User: The target is the phosphotransferase system cellobiose-specific component IIB from Clostridium.

Target sequence: MRIVICCSQGMSSSIFVRALRKEIKEENLKYTVASIGIFELSKYIDKVDVVLLAPQVKYAFKDISQISKTYSVPTILINEGDYGIMNVKKVLKYIKNEHNLK

Starting minibinder: SEEEYDEFKKEVIDKLDEYISGTDNEIFIEFANEVKEDVDKITDEDIEDDVFFGYLTISHAYRSL

Co-folded model of the target and the binder:
Amino acid sequence: MRIVICCSQGMSSSIFVRALRKEIKEENLKYTVASIGIFELSKYIDKVDVVLLAPQVKYAFKDISQISKTYSVPTILINEGDYGIMNVKKVLKYIKNEHNLK
Amino acid sequence: SEEEYDEFKKEVIDKLDEYISGTDNEIFIEFANEVKEDVDKITDEDIEDDVFFGYLTISHAYRSL
Repeated sequence: MRIVICCSQGMSSSIFVRALRKEIKEENLKYTVASIGIFELSKYIDKVDVVLLAPQVKYAFKDISQISKTYSVPTILINEGDYGIMNVKKVLKYIKNEHNLK
Repeated sequence: SEEEYDEFKKEVIDKLDEYISGTDNEIFIEFANEVKEDVDKITDEDIEDDVFFGYLTISHAYRSL
């Protein structure tokens, strides 16, 4: 399963991605994750199973969801609190709920 | 092709080295080194996707510096 996080702050999202990759490995999941800019989603969306949206760019939720819905890809807005404390277990639980049918 | 794949690995390692030398952010450097180690372990399959996604993340983070 291929997951992307859309954000405008690459350094902060890279830290979150690293934490998420560690949790994925510990749970022995076959998931991959990257962070990209919100304007890059169209370039990769055909290879993506789940889109996460960082809280700093929640203003883009409607536009990002419109792109992802065209490809039948769910978009999850990451809660500001969960993102700030890197609550990757909770975020991963939301991802599993959206992808559970695959 | 095998040549495109070998060129891709070399390009990724060269870029990761550039990114590591371009910052003193310890967390970023640690992550970039982890992805670089993964490149050394690449086979033709599952690890390739994870390495590519790791590289995309590092590249995106560096461009925000």

All structures and substitution effects here are computed predictions, not measurements.

Categorise binder glutamate 30 to aspartate: affinity-enhancing, affinity-reducing or affinity-neutral?

Reply: Predicted to be strongly affinity-reducing. Glu30, on the binder's second helix, forms a salt bridge with target Arg18, whereas the mutant has no reliable docked structure. Aspartate keeps the charge but is one carbon shorter, so reach may matter in this sequence. The starting design remains the running best.

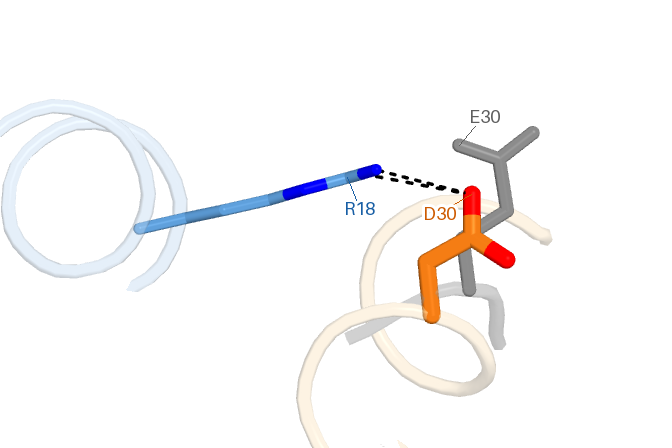
Glutamate 30 to aspartate beside target Arg18, with the old side chain gray, the new one orange and target residues blue. The close-ups each come from a single predicted structure, whose polar contacts are dashed; some don't hold up in repeat predictions, and the text doesn't count them.

User: Is the mutant with isoleucine 27 to glutamine and phenylalanine 31 to aspartate predicted to be the better binder?

Reply: No, predicted far worse. Binder Ile27 rests against target Ile15, and binder Phe31 covers target Ser14, Val17, Arg18 and Arg21. The mutant cannot be placed with confidence. Losing the ring's broad nonpolar surface is a plausible cause, though the two substitutions are not separated.

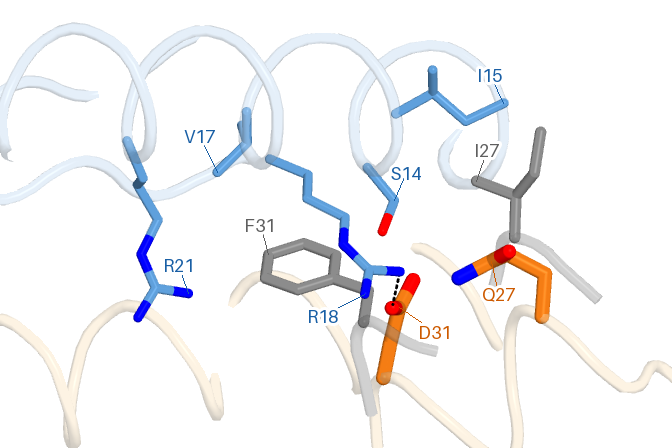
Isoleucine 27 to glutamine and phenylalanine 31 to aspartate, with target Ser14, Ile15, Val17, Arg18 and Arg21.

User: Is the effect of isoleucine 27 to glutamate on affinity positive, negative or null?

Reply: Positive, in the prediction, and this becomes the running best. Glu27 still lies against target Ile15, and its charge may suit nearby target Arg18. Elsewhere, binder Phe52 meets target Tyr44, and binder Ser64 replaces Ala61 against target Gly10.

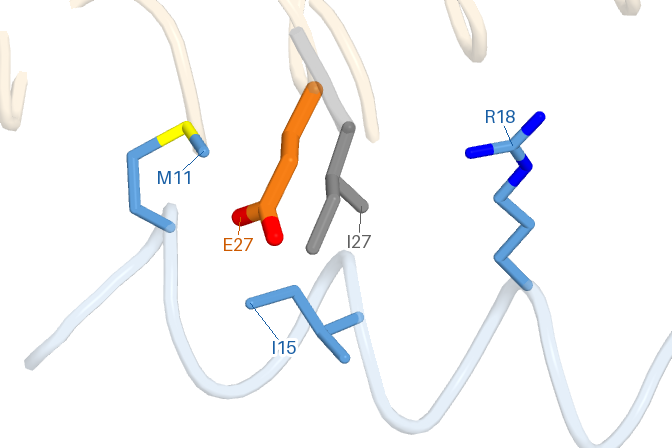
Isoleucine 27 to glutamate, with target Met11, Ile15 and Arg18.

User: Does leucine 65 to tyrosine weaken the interaction?

Reply: Yes, it weakens the modelled interaction, so leucine stays. This last binder residue touches target Met11. Tyrosine keeps that contact and adds target Ser14, while binder Thr57 gains a hydrogen bond to the backbone of target Val33. However, binder Phe28 leaves target Met11 and binder His60 leaves target Gly10, suggesting that the larger ring disturbs neighbouring packing.

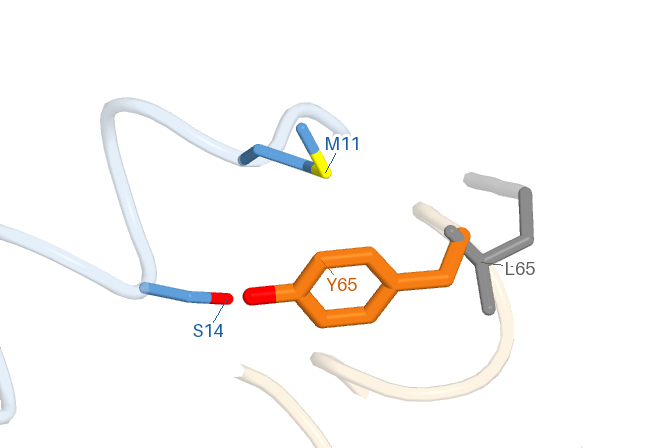
Leucine 65 to tyrosine, with target Met11 and Ser14.

User: Evaluate alanine 61 to aspartate: better binder, worse binder or equivalent?

Reply: A much worse binder, by prediction. Ala61, on the binder's third helix, sits against target Met11, and no convincing complex emerges with aspartate. A larger, charged group probably fits poorly where a methyl meets a nonpolar side chain.

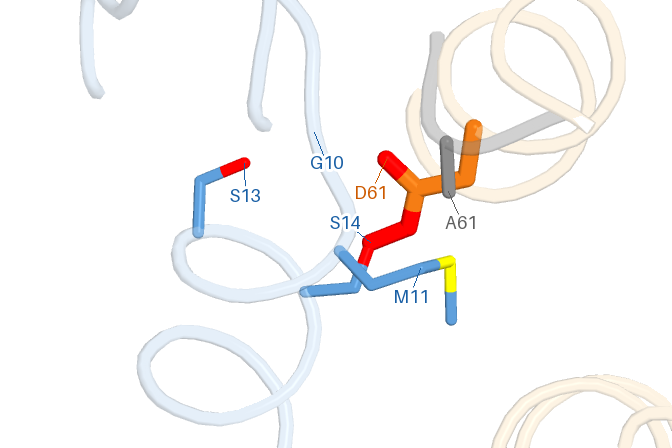
Alanine 61 to aspartate, with target Gly10, Met11, Ser13 and Ser14.

User: How would you categorise threonine 57 to glutamate?

Reply: As sharply reducing predicted affinity. Binder Thr57 nestles against target Ser14 and Val17 and hydrogen-bonds to the backbone of target Ser35. The mutant's placement is uncertain. Glutamate lacks the hydroxyl and would likely push a long, charged side chain into a snug site.

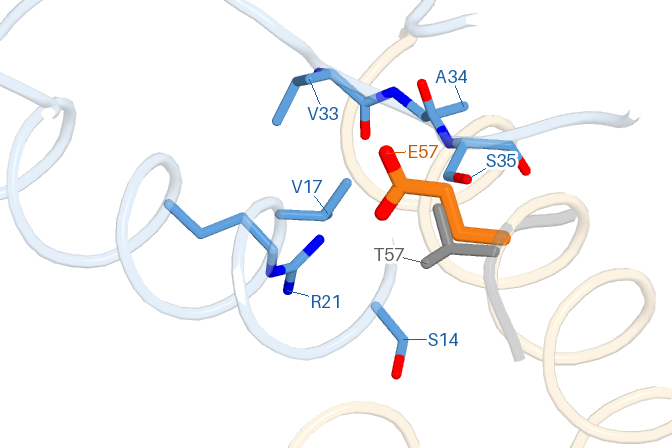
Threonine 57 to glutamate, laid onto the earlier design's pose, with target Ser14, Val17 and Ser35.

User: Is the histidine 60 to leucine mutant predicted to bind better?

Reply: No, predicted much worse. In the running best, binder His60 hydrogen-bonds to the backbone of target Cys7 and contacts target Gly10, Ser35 and Ile36. With leucine there is no dependable binding mode, perhaps because it supplies neither the flat ring nor its polar nitrogens.

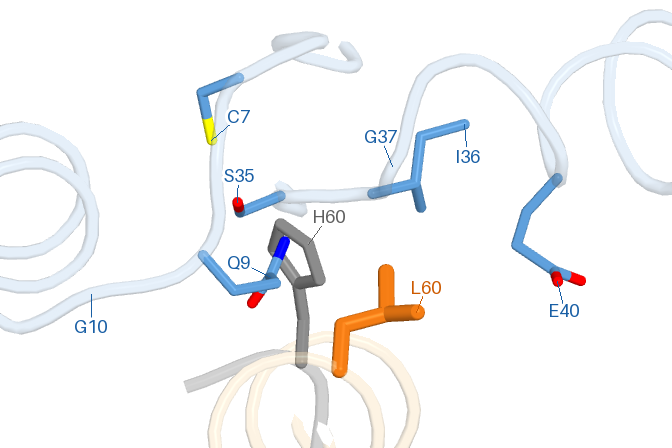
Histidine 60 to leucine, with target Cys7, Gly10, Ser35 and Ile36.

User: Is the effect of aspartate 38 to alanine plus aspartate 50 to threonine positive, negative or null?

Reply: Negative for computed affinity. Binder Asp38 forms salt bridges with target Arg21 and Lys25, while alanine only grazes Arg21. Binder Asp50 lies against target Thr32 and hydrogen-bonds to it, while threonine hardly reaches it. Removing either acid beside this basic patch could account for the decline, and both aspartates stay.

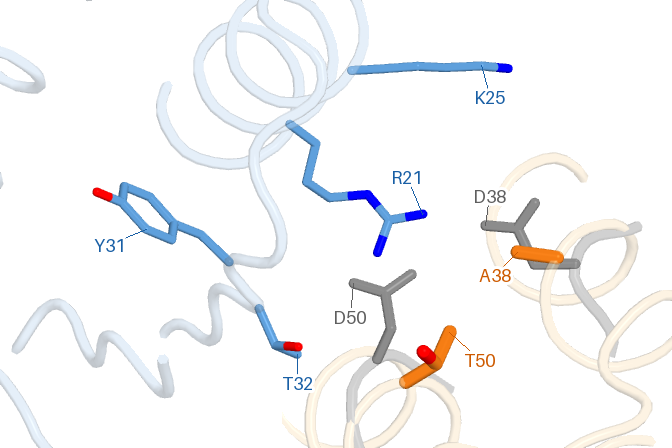
Aspartate 38 to alanine and aspartate 50 to threonine, with target Arg21, Lys25, Tyr31 and Thr32.

User: Does glutamate 34 to tyrosine weaken the interaction?

Reply: Yes, it is expected to weaken it severely. Binder Glu34 runs alongside target Arg18 and forms a salt bridge with it. The mutant yields no trustworthy complex, which suggests that a bulky neutral ring cannot stand in for that charge pairing.

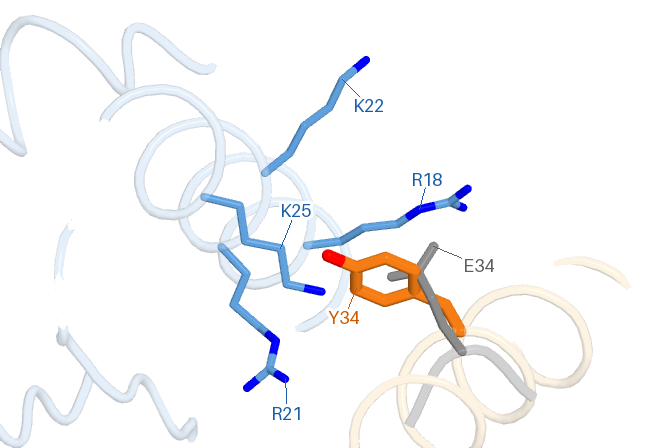
Glutamate 34 to tyrosine, with target Arg18, Arg21, Lys22 and Lys25.

User: Evaluate phenylalanine 53 to valine: better, worse or equivalent?

Reply: A far worse predicted binder. From the binder's third helix, Phe53 spreads over the target's strands at Arg2, Val4, Thr32, Val33 and Ala34. The mutant does not dock convincingly. Valine is also hydrophobic, but probably too short to span this surface.

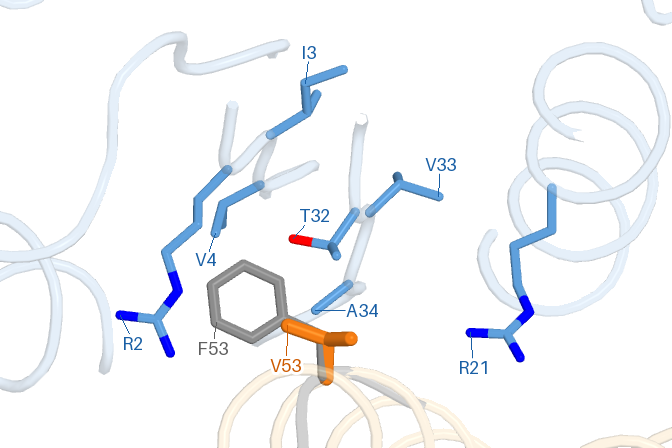
Phenylalanine 53 to valine, with target Arg2, Val4, Thr32, Val33 and Ala34.

User: Categorise aspartate 50 to glutamine together with histidine 60 to glutamine.

Reply: Affinity-reducing, as modelled. Binder Gln50 still touches target Thr32, exchanging the hydrogen bond there for a backbone one with target Arg21. Binder Gln60 keeps only target Ile36 of histidine's partners. Binder Phe52, Phe53 and Ser64 also lose their packing against target Tyr44, Val4 and Gly10, respectively. The missing histidine ring may be responsible, consistent with the leucine mutant, but position 50 could contribute.

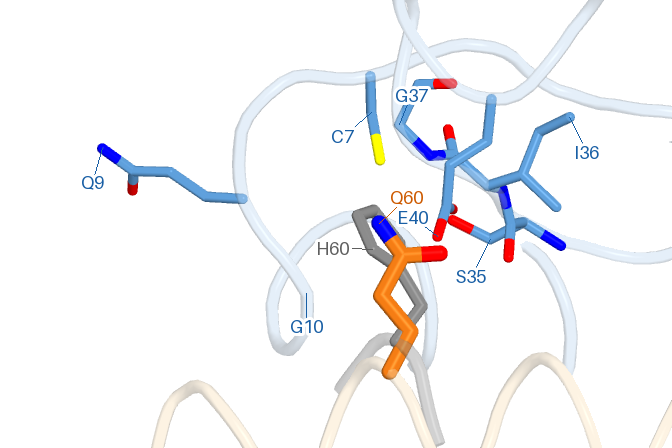
Histidine 60 to glutamine, with target Cys7, Gly10, Ser35 and Ile36.

User: Is the mutant with tyrosine 5 to methionine and tyrosine 62 to phenylalanine predicted to be better?

Reply: No, predicted worse. These positions, on the binder's first and third helices, make no persistent target contact before or after. Binder Phe53 loses target Val4, while binder Asp50, Leu56 and Ala61 gain contacts with target Arg21, Ala34 and Gly10, respectively. These shifts do not readily explain the decline.

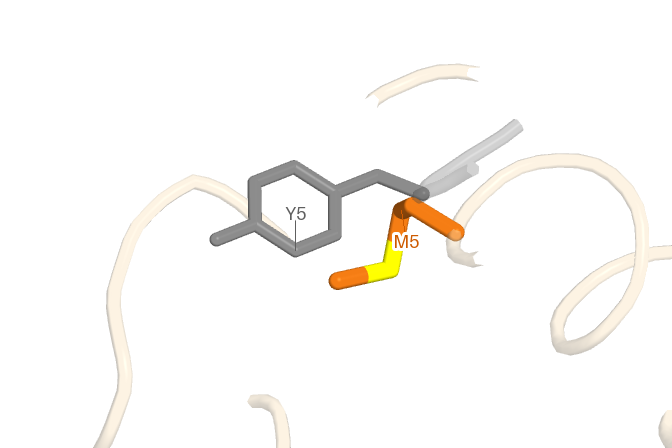
Tyrosine 5 to methionine, with no target residue near enough to draw.

User: Is the effect of glutamate 37 to aspartate plus isoleucine 47 to aspartate positive, negative or null?

Reply: Positive for predicted affinity, so both join Glu27 in the running best. One shortens an acid on the second helix and the other adds an acid to the third, but neither position steadily touches the target in either form. Binder Phe53 gains target Lys47, binder Thr57 hydrogen-bonds to the backbone of target Val33, and binder Phe28 loses target Met11. Extra negative charge may suit this basic face, though neither substitution can be credited alone.

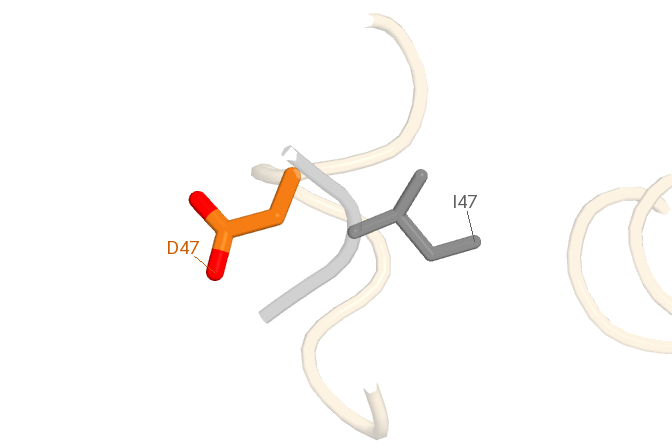
Isoleucine 47 to aspartate, with the old binder laid onto the new pose and no target residue close enough to draw.

User: Does valine 39 to alanine weaken the interaction?

Reply: No, the modelled interaction tightens, and Ala39 enters the running best. Neither side chain at this second-helix position has a lasting target contact. Binder Phe28 regains target Met11, binder Asp50 forms a salt bridge with target Arg21, and binder Phe53 picks up target Val33. Binder Asp49 gives up target Lys47 and its packing against target Arg2. The smaller residue may let the helices settle differently.

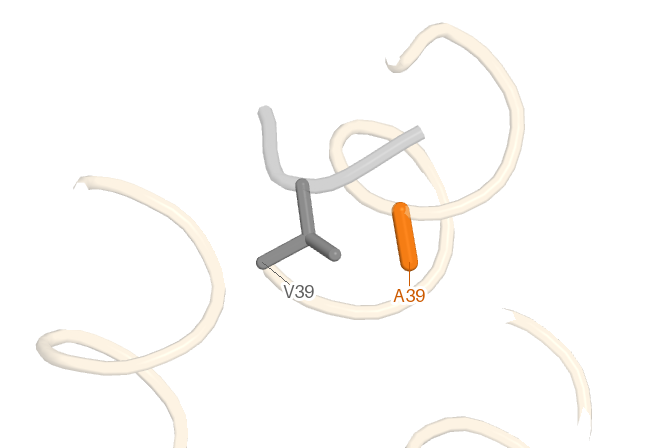
Valine 39 to alanine, with no target residue within drawing range.

User: Evaluate valine 35 to histidine with glycine 54 to isoleucine: better, worse or equivalent?

Reply: A worse binder in the prediction, so neither is kept. Binder Val35 only brushes target Arg21, whereas histidine presses against it and forms a hydrogen bond. Binder Gly54 skims target Arg21 and Val33, but isoleucine holds no steady contact. Arg21 loses binder Phe31 and its salt bridge to binder Asp50. That acid switches to target Arg2, while binder Asp49 moves from Arg2 to target Lys47. The added bulk may disrupt a better arrangement around Arg21.

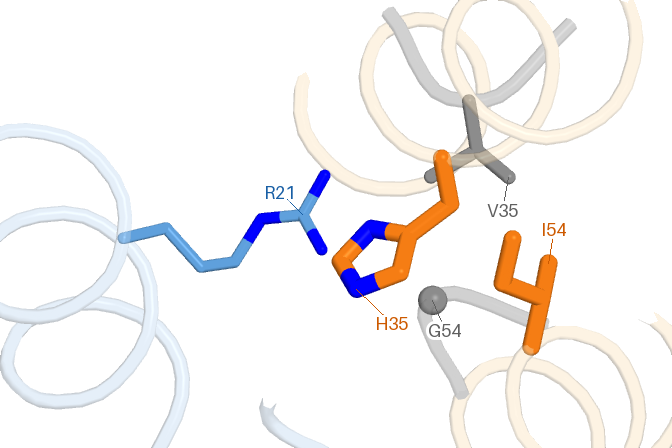
Valine 35 to histidine and glycine 54 to isoleucine, with target Arg21.

User: Categorise glutamate 30 to aspartate, this time in the current running best.

Reply: About affinity-neutral, as predicted, and Glu30 stays. The shorter Asp30 loses the salt bridge and scarcely reaches target Arg18, but binder Glu27 now pairs with that arginine. This backup may explain why the substitution is tolerated here yet so costly in the starting design, which has isoleucine at 27.

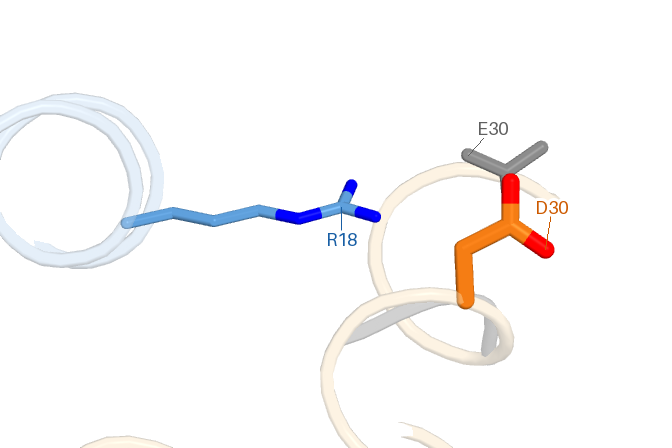
Glutamate 30 to aspartate, with target Arg18.

User: Which design is best overall, and what does this target want from a binder?

Reply: The best combines isoleucine 27 to glutamate, glutamate 37 to aspartate, valine 39 to alanine and isoleucine 47 to aspartate. It is predicted to bind far better than the start, with a confidently modelled interface.

Final sequence: SEEEYDEFKKEVIDKLDEYISGTDNEEFIEFANEVKDDADKITDEDDEDDVFFGYLTISHAYRSL

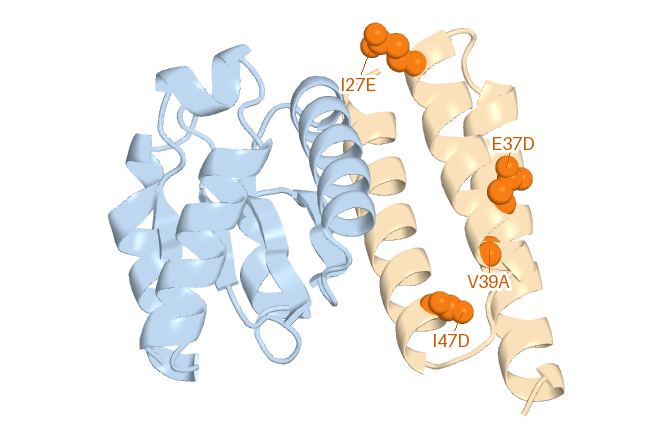
The whole final complex, with the target pale blue, the binder pale orange and side chains that differ from the start as orange spheres.

The predictions favor acids facing the target's basic residues: binder Glu30 and Glu34 at Arg18, with Glu27 nearby, binder Asp38 at Arg21 and Lys25, and binder Asp50 at Arg21 and Thr32. They also favor broad aromatic rings, with binder Phe31 on the target helix and Phe53 on its strands. Binder Thr57 and His60 supply close-fitting polar groups that hydrogen-bond to the target backbone, while nonpolar binder Phe28, Ala61 and Leu65 surround target Met11.

On the binder, the predictions argue against acids at 57 or 61, shrinking Phe53, replacing His60, tyrosine at 34 or 65, and enlarging 35 and 54 together. Positions outside the interface deserve attention too, since alanine at 39 improves predicted binding, while replacing Tyr5 and Tyr62 together reduces it.